# Designing a nanobody against Vibrio HxsD

The target, the His-Xaa-Ser system protein HxsD from Vibrio (possibly a single domain of it): MCICNEEVEFDSRIFSKEAVLKACYDAALLATYEVRMTDGQIIVTFSPKSRDIASSDICDQIKTSVIDYQLREKIFEQTHNLKETLVKAALNEAGIK

The starting binder, a 118-residue nanobody: QVQLQESGGGLVQAGGSLRLSCAGSGRTFLIANMAWFRQAPGKEREFVSSIYLSTDNAVYRDSVKGRFTIARDNAANAVYLQMNSLKPEDTAVYYCAAKDPGSLTVYWGQGTQVTVSS

In silico complex, binder last:
């Protein structure tokens, strides 16, 4: 049975390119990968670094990691907006725009 | 910067068990993955097992599935590798590795020798 490149897709309206890339970086110990964009989809193609690593295990880690990084991005955006608001208020109080 | 220290290696008879531990120091609470690799003399370093620390999702090379278990230690960014039913082909220096979240940076330990005699 031939071991071929495996694919996993992420809807770019739900998942950011950055979250997908970070997940791939974390999986680099297990697999080589390529990421490409097509019409509303982020597509990850990967190959295990060893025939002894099951492609399904790598796929599961990538999916889990993408979800994890997407959640972290949402939390960062919420805290960043708060920080930005506080900085703007401080600058206005000091008379700096 | 993360520094990793392995422990628990040694000499064991075939069929025996060992537990390897890997403890991180420095900025260890931000580690995404921890993994074990091994290298026998004259061979390339090969993947053994990994664990994604946020979910405890584990991956094993096929030849150790059912014999080895990776799990998080109660210490932050620390893991152990329980090795059961050891075989002479498991003889190697075992290295702990840790992966920074969302980057290509990998930290490596110094290695611990595991020797399985027949």
């Amino acid at each position: 049975m031939c071991i071929c490149n495996e694919e996993v897709e992420f809807d770019s309206r739900i998942f950011s390119k950055e979250a997908v890339l970070k997940a791939c970086y974390d999986a680099a110990l297990l697999a080589t990968y390529e990421v490409r964009m097509t019409d509303g989809q982020i597509i990850v193609t990967f190959s295990p670094k060893s025939r002894d690593i099951a492609s399904s295990d790598i796929c599961d880690q990538i999916k889990t990691s993408v979800i994890d990084y997407q959640l972290r991005e949402k939390i960062f955006e919420q805290t960043h907006n708060l920080k930005e608001t506080l900085v703007k208020a401080a600058l206005n109080e000091a008379g700096i725009k | 910067q993360v520094q990793l220290q392995e422990s628990g290696g040694g000499l064991v008879q075939a069929g025996g068990s060992l537990r390897l531990s890997c403890a991180g120091s420095g900025r260890t609470f931000l580690i995404a993955n921890m993994a074990w690799f091994r290298q026998a003399p004259g061979k390339e370093r090969e993947f053994v097992s990994s664990i994604y620390l946020s979910t405890d999702n584990a991956v094993y090379r096929d030849s150790v599935k059912g014999r080895f278990t990776i799990a998080r230690d109660n210490a932050a960014n620390a893991v152990y590798l329980q090795m059961n039913s050891l075989k002479p082909e498991d003889t190697a220096v075992y290295y702990c590795a840790a992966k920074d979240p969302g980057s290509l940076t990998v930290y490596w330990g110094q290695g611990t020798q595991v020797t399985v005699s027949s």

The site is mostly helical. One stretch of the target presents K22, Y25, D26, L29 and L30, and another D57, Q61, T64, S65, D68, Y69 and R72. Strand residue Y33 and loop residues D52, I53 and A54 complete it. The nanobody initially uses all three CDR loops and several framework residues. Numbering is sequential along each chain, without an antibody numbering scheme.

Every structure and outcome described here is a computational prediction, with no measurement behind it. Each variant is made from, and compared with, the best design so far, called the working design.

## 1. K99M

With K99M in CDR3, the modelled interaction gets weaker. The lysine hydrogen-bonds to the backbone of target Y25 and lies against target D26 and L29, whereas the methionine variant cannot be placed reliably. Methionine has a similar reach but no charged amine, which may matter beside an acidic residue. K99 stays.

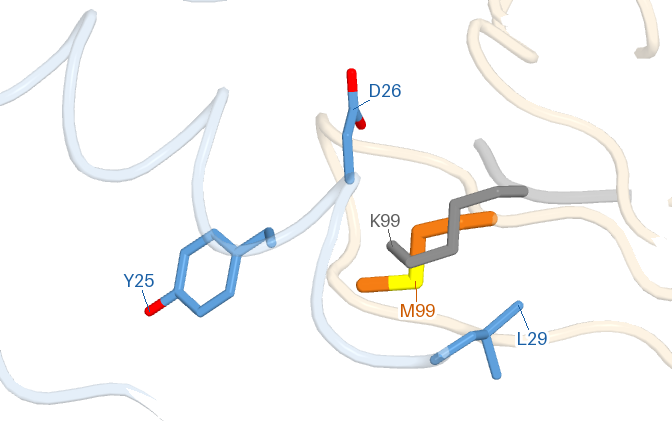
K99M beside target Y25, D26 and L29, with the old side chain gray, the new one orange and target residues blue. Throughout, dashed lines are the polar contacts of just the one model drawn; the description keeps to bonds found in a majority of the models.

## 2. D100Y

The D100Y variant is predicted to bind more weakly and is set aside. This CDR3 aspartate only grazes target D26, yet tyrosine leaves the binding arrangement uncertain. So slight a contact explains little; perhaps the ring disturbs the loop's shape.

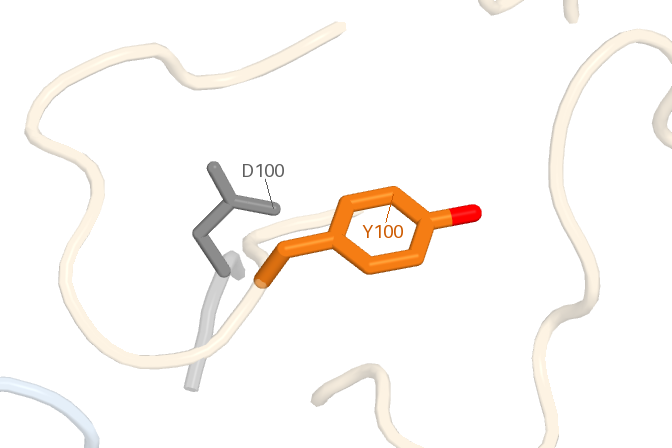
D100Y, with no target residue near enough to be drawn.

## 3. V106E

Replacing CDR3 V106 with glutamate strengthens the modelled interaction. Both side chains rest against target L29, glutamate presumably through its methylene groups. Elsewhere, binder A97 meets L29, binder Y52 shifts its packing from target T64 and D68 to Q61, and binder V59 leaves target L30. The gain may reflect this resettling, since the new charge finds no partner. V106E enters the working design.

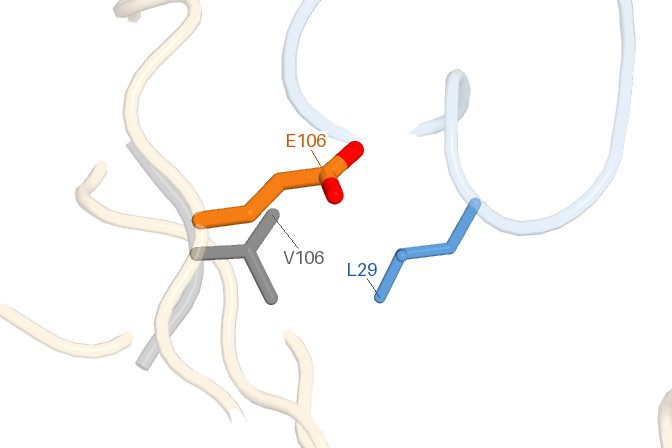
V106E beside target L29.

## 4. D100E

D100E is predicted to bind more tightly and is carried forward. Glutamate brushes target D26 just as aspartate does, while binder Y52 and S54 lose hydrogen bonds to target S65 and D68, respectively. The contacts do not explain the gain. Taken with D100Y, it suggests that the loop suits a flexible acidic residue better than an aromatic one.

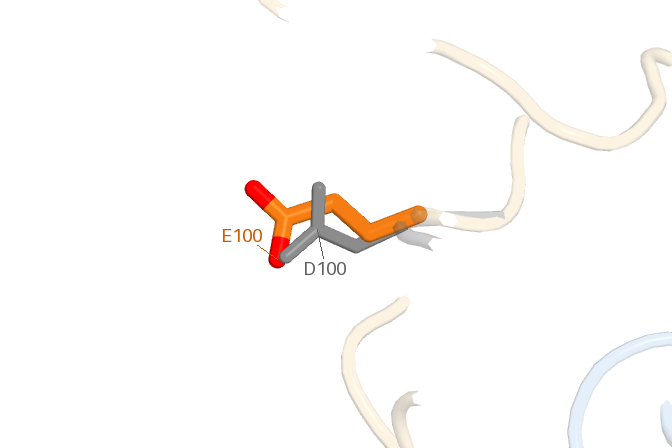
D100E, with no target residue within drawing range.

## 5. A32L, P101I, G102N and L104Q

Together, A32L, P101I, G102N and L104Q make the modelled interaction much weaker, and none is kept. In the working design, A32 of CDR1 sits against target D26. In CDR3, P101 skims target D26 and Y69, the G102 backbone hydrogen-bonds to both, and L104 leans on target Y25. The variant has no dependable pose. Crowding around D26 is plausible, but no single replacement can be blamed.

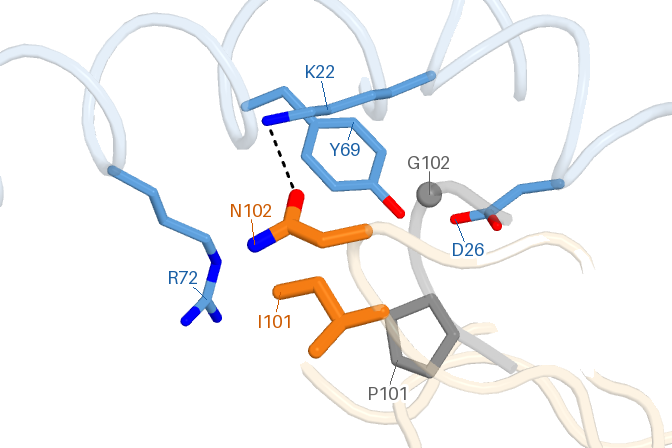
G102N and P101I with target K22, D26, Y69 and R72.

## 6. K99L, P101I, G102V and L104M

The CDR3 combination K99L, P101I, G102V and L104M is predicted to bind far more weakly. The original residues engage target Y25, D26, L29 and Y69, partly through hydrogen bonds; their replacements yield no convincing complex. A more hydrophobic loop may suit this partly polar patch poorly, although the individual effects cannot be separated. The working design stands.

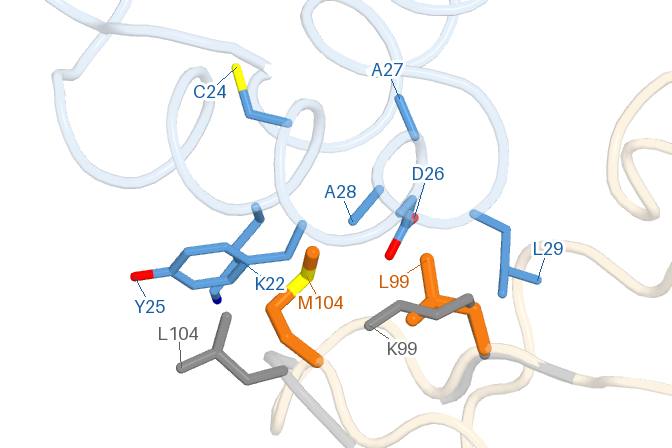
K99L and L104M near target Y25, D26 and L29, with the variant overlaid on the earlier design's pose.

## 7. S103T

S103T leaves the modelled interaction essentially unchanged. At this CDR3 position, serine and threonine both make only glancing contact with target Y25 and D26. The extra methyl group appears to fit without contributing, and the variant is not adopted.

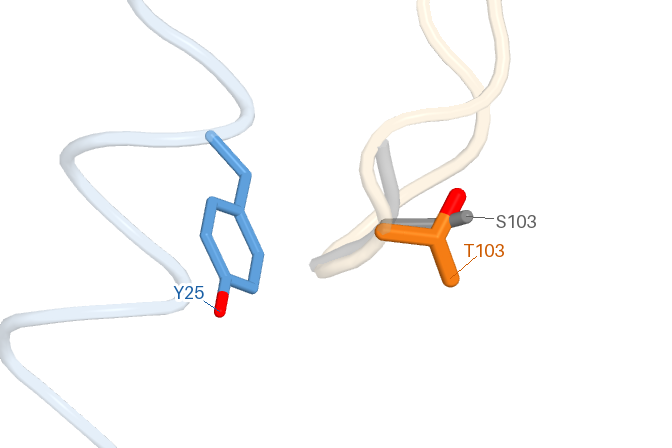
S103T beside target Y25.

## 8. V59K

With V59K in CDR2, predicted binding is about as tight as before. Lysine preserves valine's contact with target D57 and adds a salt bridge to it, while binder Y52 and S54 regain their hydrogen bonds to target S65 and D68. Surface salt bridges often bring little net benefit, because both charges give up contact with water, and that may apply here. V59 stays.

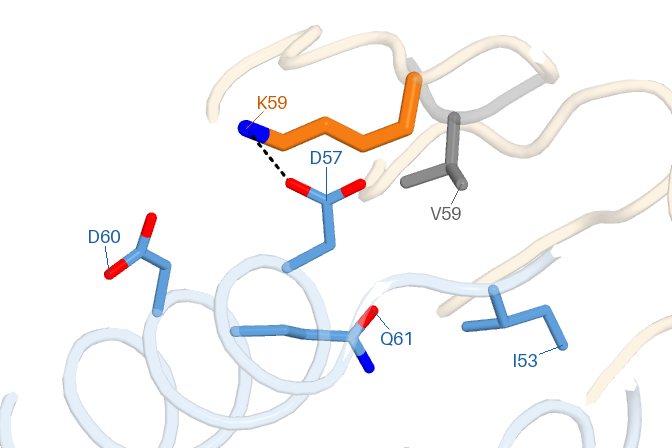
V59K with target I53, D57, D60 and Q61.

## 9. A32T

The modelled interaction gets weaker with A32T, so alanine remains. Threonine turns a simple contact with target D26 into a hydrogen bond. Binder Y52 also gains hydrogen bonds to target S65 and D68 but leaves Q61, and binder A97 leaves target L29. The branched side chain may nudge CDR1 enough to cost more in fit than the new bonds return.

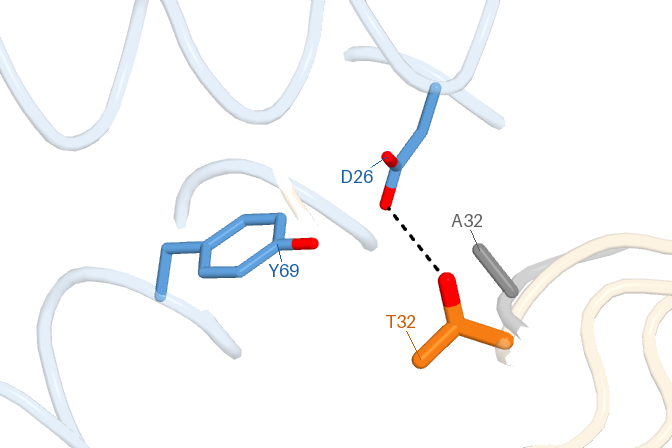
A32T with target D26 and Y69.

## 10. S103W

S103W is predicted to bind much more weakly and is dropped. Serine sits at the fringe of target Y25 and D26, but with tryptophan no reliable binding arrangement emerges. Since threonine is tolerated, the likely limit is size: there seems to be room for a methyl group but not an indole ring.

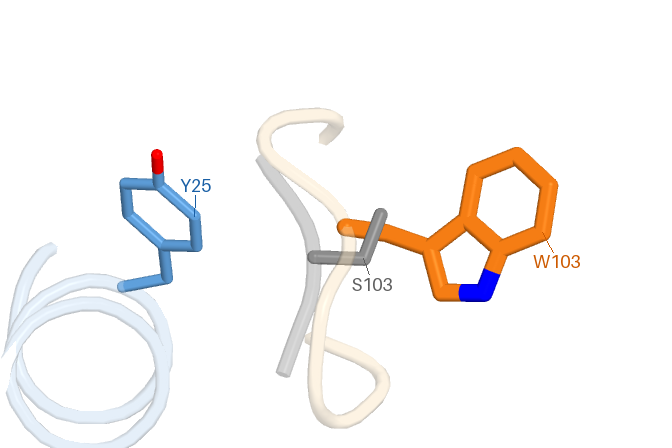
S103W near target Y25, with the variant overlaid on the earlier design's pose.

## 11. G102L

G102L alone weakens the modelled interaction sharply. The glycine backbone hydrogen-bonds to target D26 and Y69, whereas the leucine variant finds no settled position. Lacking a side chain, glycine can approach closely and adopt unusual backbone angles. Either property could explain this result and would fit the earlier combinations containing asparagine or valine here. G102 is retained.

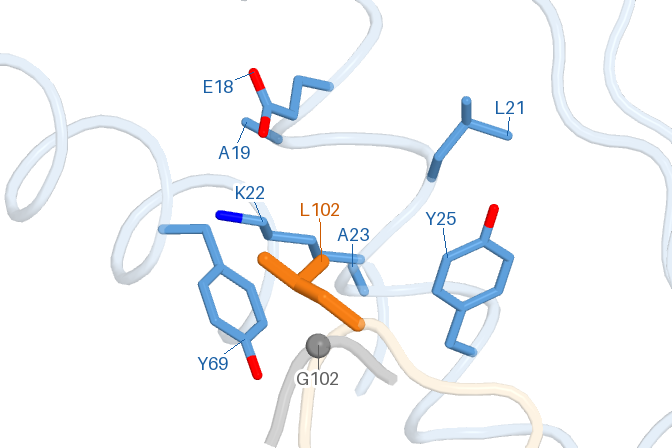
G102L near target K22, Y25 and Y69, with the variant overlaid on the earlier design's pose.

## 12. T55R

T55R makes no appreciable difference to predicted binding and is not kept. The CDR2 threonine lightly touches target T64, and arginine finds no lasting partner. Elsewhere, gains and losses seem to balance: binder K65 forms a salt bridge with target D57, for example, while binder A32 leaves target D26. Position 55 appears peripheral.

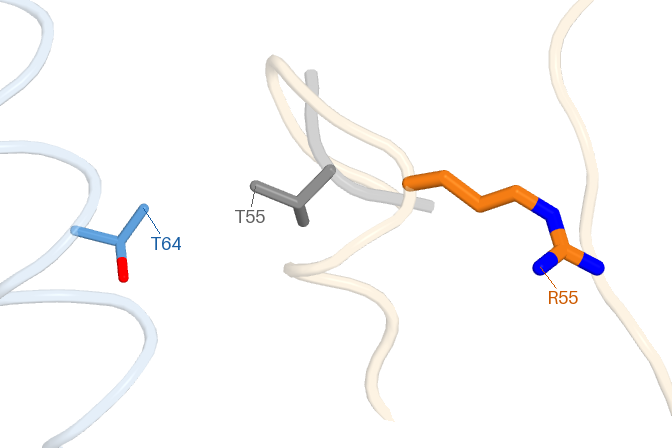
T55R beside target T64.

## 13. N33L

With N33L in CDR1, the modelled interaction gets stronger. Asparagine hydrogen-bonds to the backbone of target D26; leucine instead nestles against target L30. Binder Y52 also gains hydrogen bonds to target S65 and D68, although binder A97 loses contact with target L29. Covering an exposed target leucine with a nonpolar side chain probably outweighs the lost bond. N33L joins the working design.

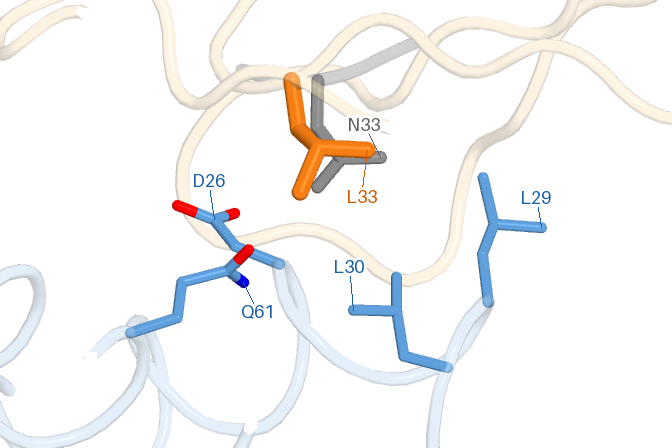
N33L with target D26, L29, L30 and Q61.

## 14. P101A

Predicted binding holds steady with P101A. Alanine, like proline, only skims target D26 and Y69, which suggests that this CDR3 position does not need proline's rigid ring. With nothing gained, P101 stays.

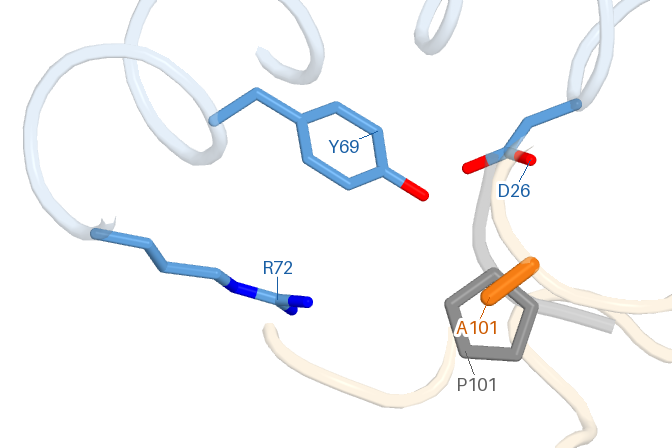
P101A with target D26, Y69 and R72.

## 15. I31L, S54P, N57T and S103T

The variant combining I31L, S54P, N57T and S103T is predicted to bind more tightly and becomes the working design. Position 31 in CDR1 has no persistent target contact before or after. In CDR2, P54 trades serine's hydrogen bond to target D68 for faint contact with D68 and R72, and position 57 moves from brushing target Q61 to brushing T64. T103 remains marginal, while binder Y52 leaves target D68 and binder V59 leaves target L30.

These contacts do not account for the improvement. Proline might stiffen CDR2 usefully, but only S103T has been examined alone, and it made no clear difference.

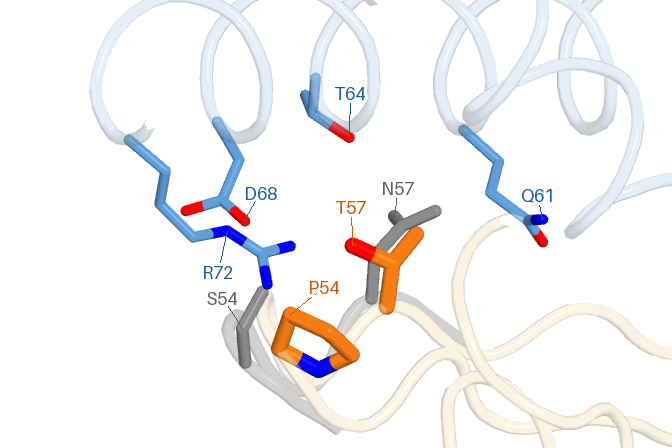
S54P and N57T with target Q61, T64, D68 and R72.

## 16. L31I, D56G, K99S and P101S

Combining L31I, D56G, K99S and P101S weakens the modelled interaction, and the set is discarded. Positions 31 and 56 have no steady partner on the target either way. S101 gains a hydrogen bond to target Y69 and binder T57 meets target Q61, but the short S99 scarcely reaches target D26 and L29, which lysine covers. Losing lysine is a plausible cause, given K99M, though this variant does not isolate it.

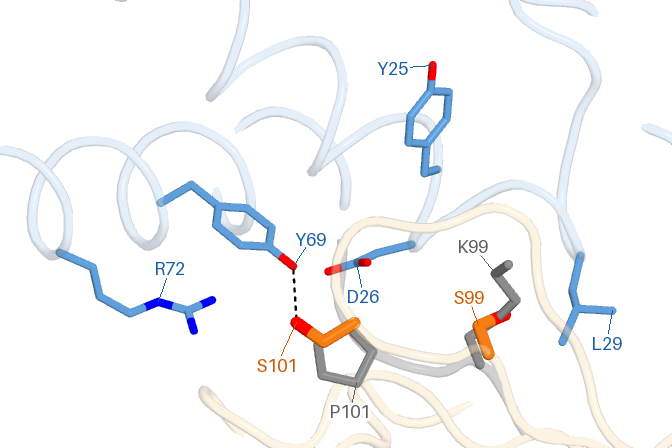
K99S and P101S with target Y25, D26, L29, Y69 and R72.

## 17. Y52F, V59E, P101H and T103A

With Y52F, V59E, P101H and T103A, predicted binding is far weaker and no trustworthy pose remains. Phenylalanine lacks the hydroxyl of Y52, which hydrogen-bonds to target D26 and S65. V59E puts a negative charge where valine meets target D57, and the CDR3 replacements alter light contacts around target Y25, D26 and Y69. Lost hydrogen bonds and charge repulsion are both plausible contributors. None of the four is kept.

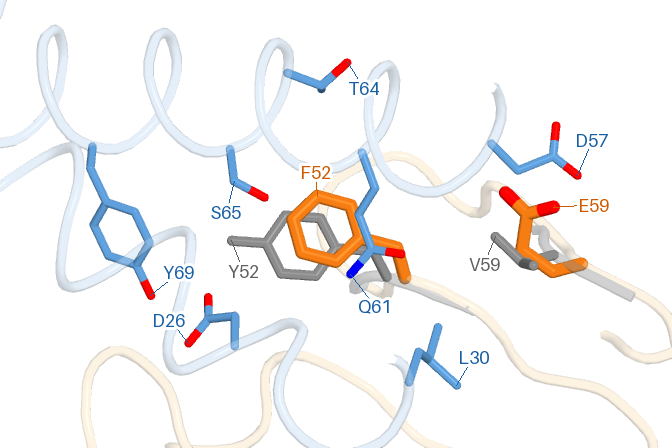
Y52F and V59E with target D26, D57, Q61 and S65 among the surrounding residues.

## 18. A97L

A97L makes the modelled interaction much weaker and is not adopted. At the base of CDR3, leucine presses against target L29, which alanine hardly reaches. Binder Y52 and K99 gain hydrogen bonds to target D68 and the Y25 backbone, respectively, but binder A32 and Y52 both lose hold of target D26. The larger side chain may act as a wedge, improving one contact while displacing others.

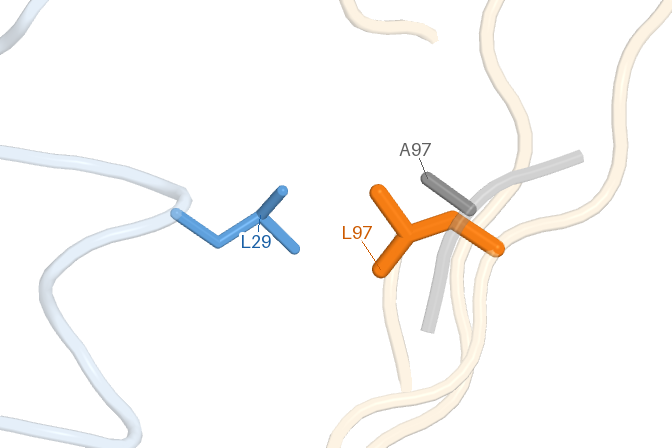
A97L beside target L29.

## The final design

The best design is variant 15, which carries I31L, N33L, S54P, N57T, D100E, S103T and V106E. Its interface is modelled with confidence, and it is predicted to bind far more tightly than the starting nanobody.

Its sequence: QVQLQESGGGLVQAGGSLRLSCAGSGRTFLLALMAWFRQAPGKEREFVSSIYLPTDTAVYRDSVKGRFTIARDNAANAVYLQMNSLKPEDTAVYYCAAKEPGTLTEYWGQGTQVTVSS

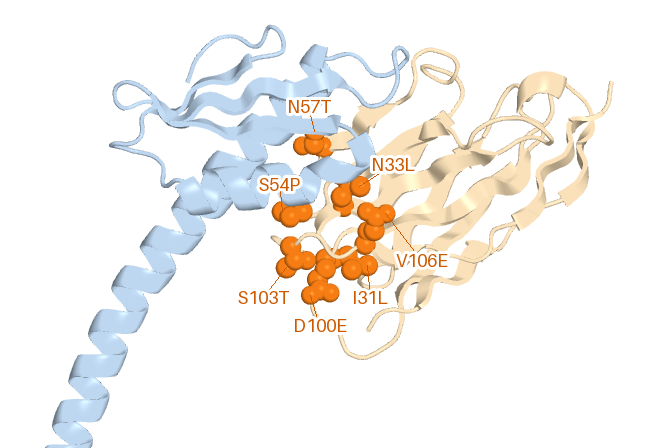
The whole final complex, with the target pale blue, the binder pale orange and side chains that differ from the start as orange spheres.

## What the predictions favor

The predictions favor a close fit around target D26. The binder supplies a small alanine at 32, a hydrogen-bonding tyrosine at 52, a long lysine at 99 and a glycine at 102, whose backbone also bonds to target Y69.

Nonpolar side chains suit the neighboring hydrophobic surface: binder L33 and F47 cover target L30, F37 covers target L29, and L104 meets target Y25. Framework R61 and K65 pair with target D52 and D57, although these positions and the phenylalanines were never varied. Glutamate is favored at binder positions 100 and 106, as is the set L31, P54, T57 and T103, for reasons the contacts leave open.

The changes to avoid are a side chain at 102, added bulk at 32 or 97, large rings at 100 or 103, and removal of the lysine at 99. Combinations that strip the Y52 hydroxyl and place an acid beside target D57 also warrant caution. An extra hydrogen bond or salt bridge does not by itself improve predicted binding; the models appear to reward preserving the fit around target D26 while covering the leucines beside it.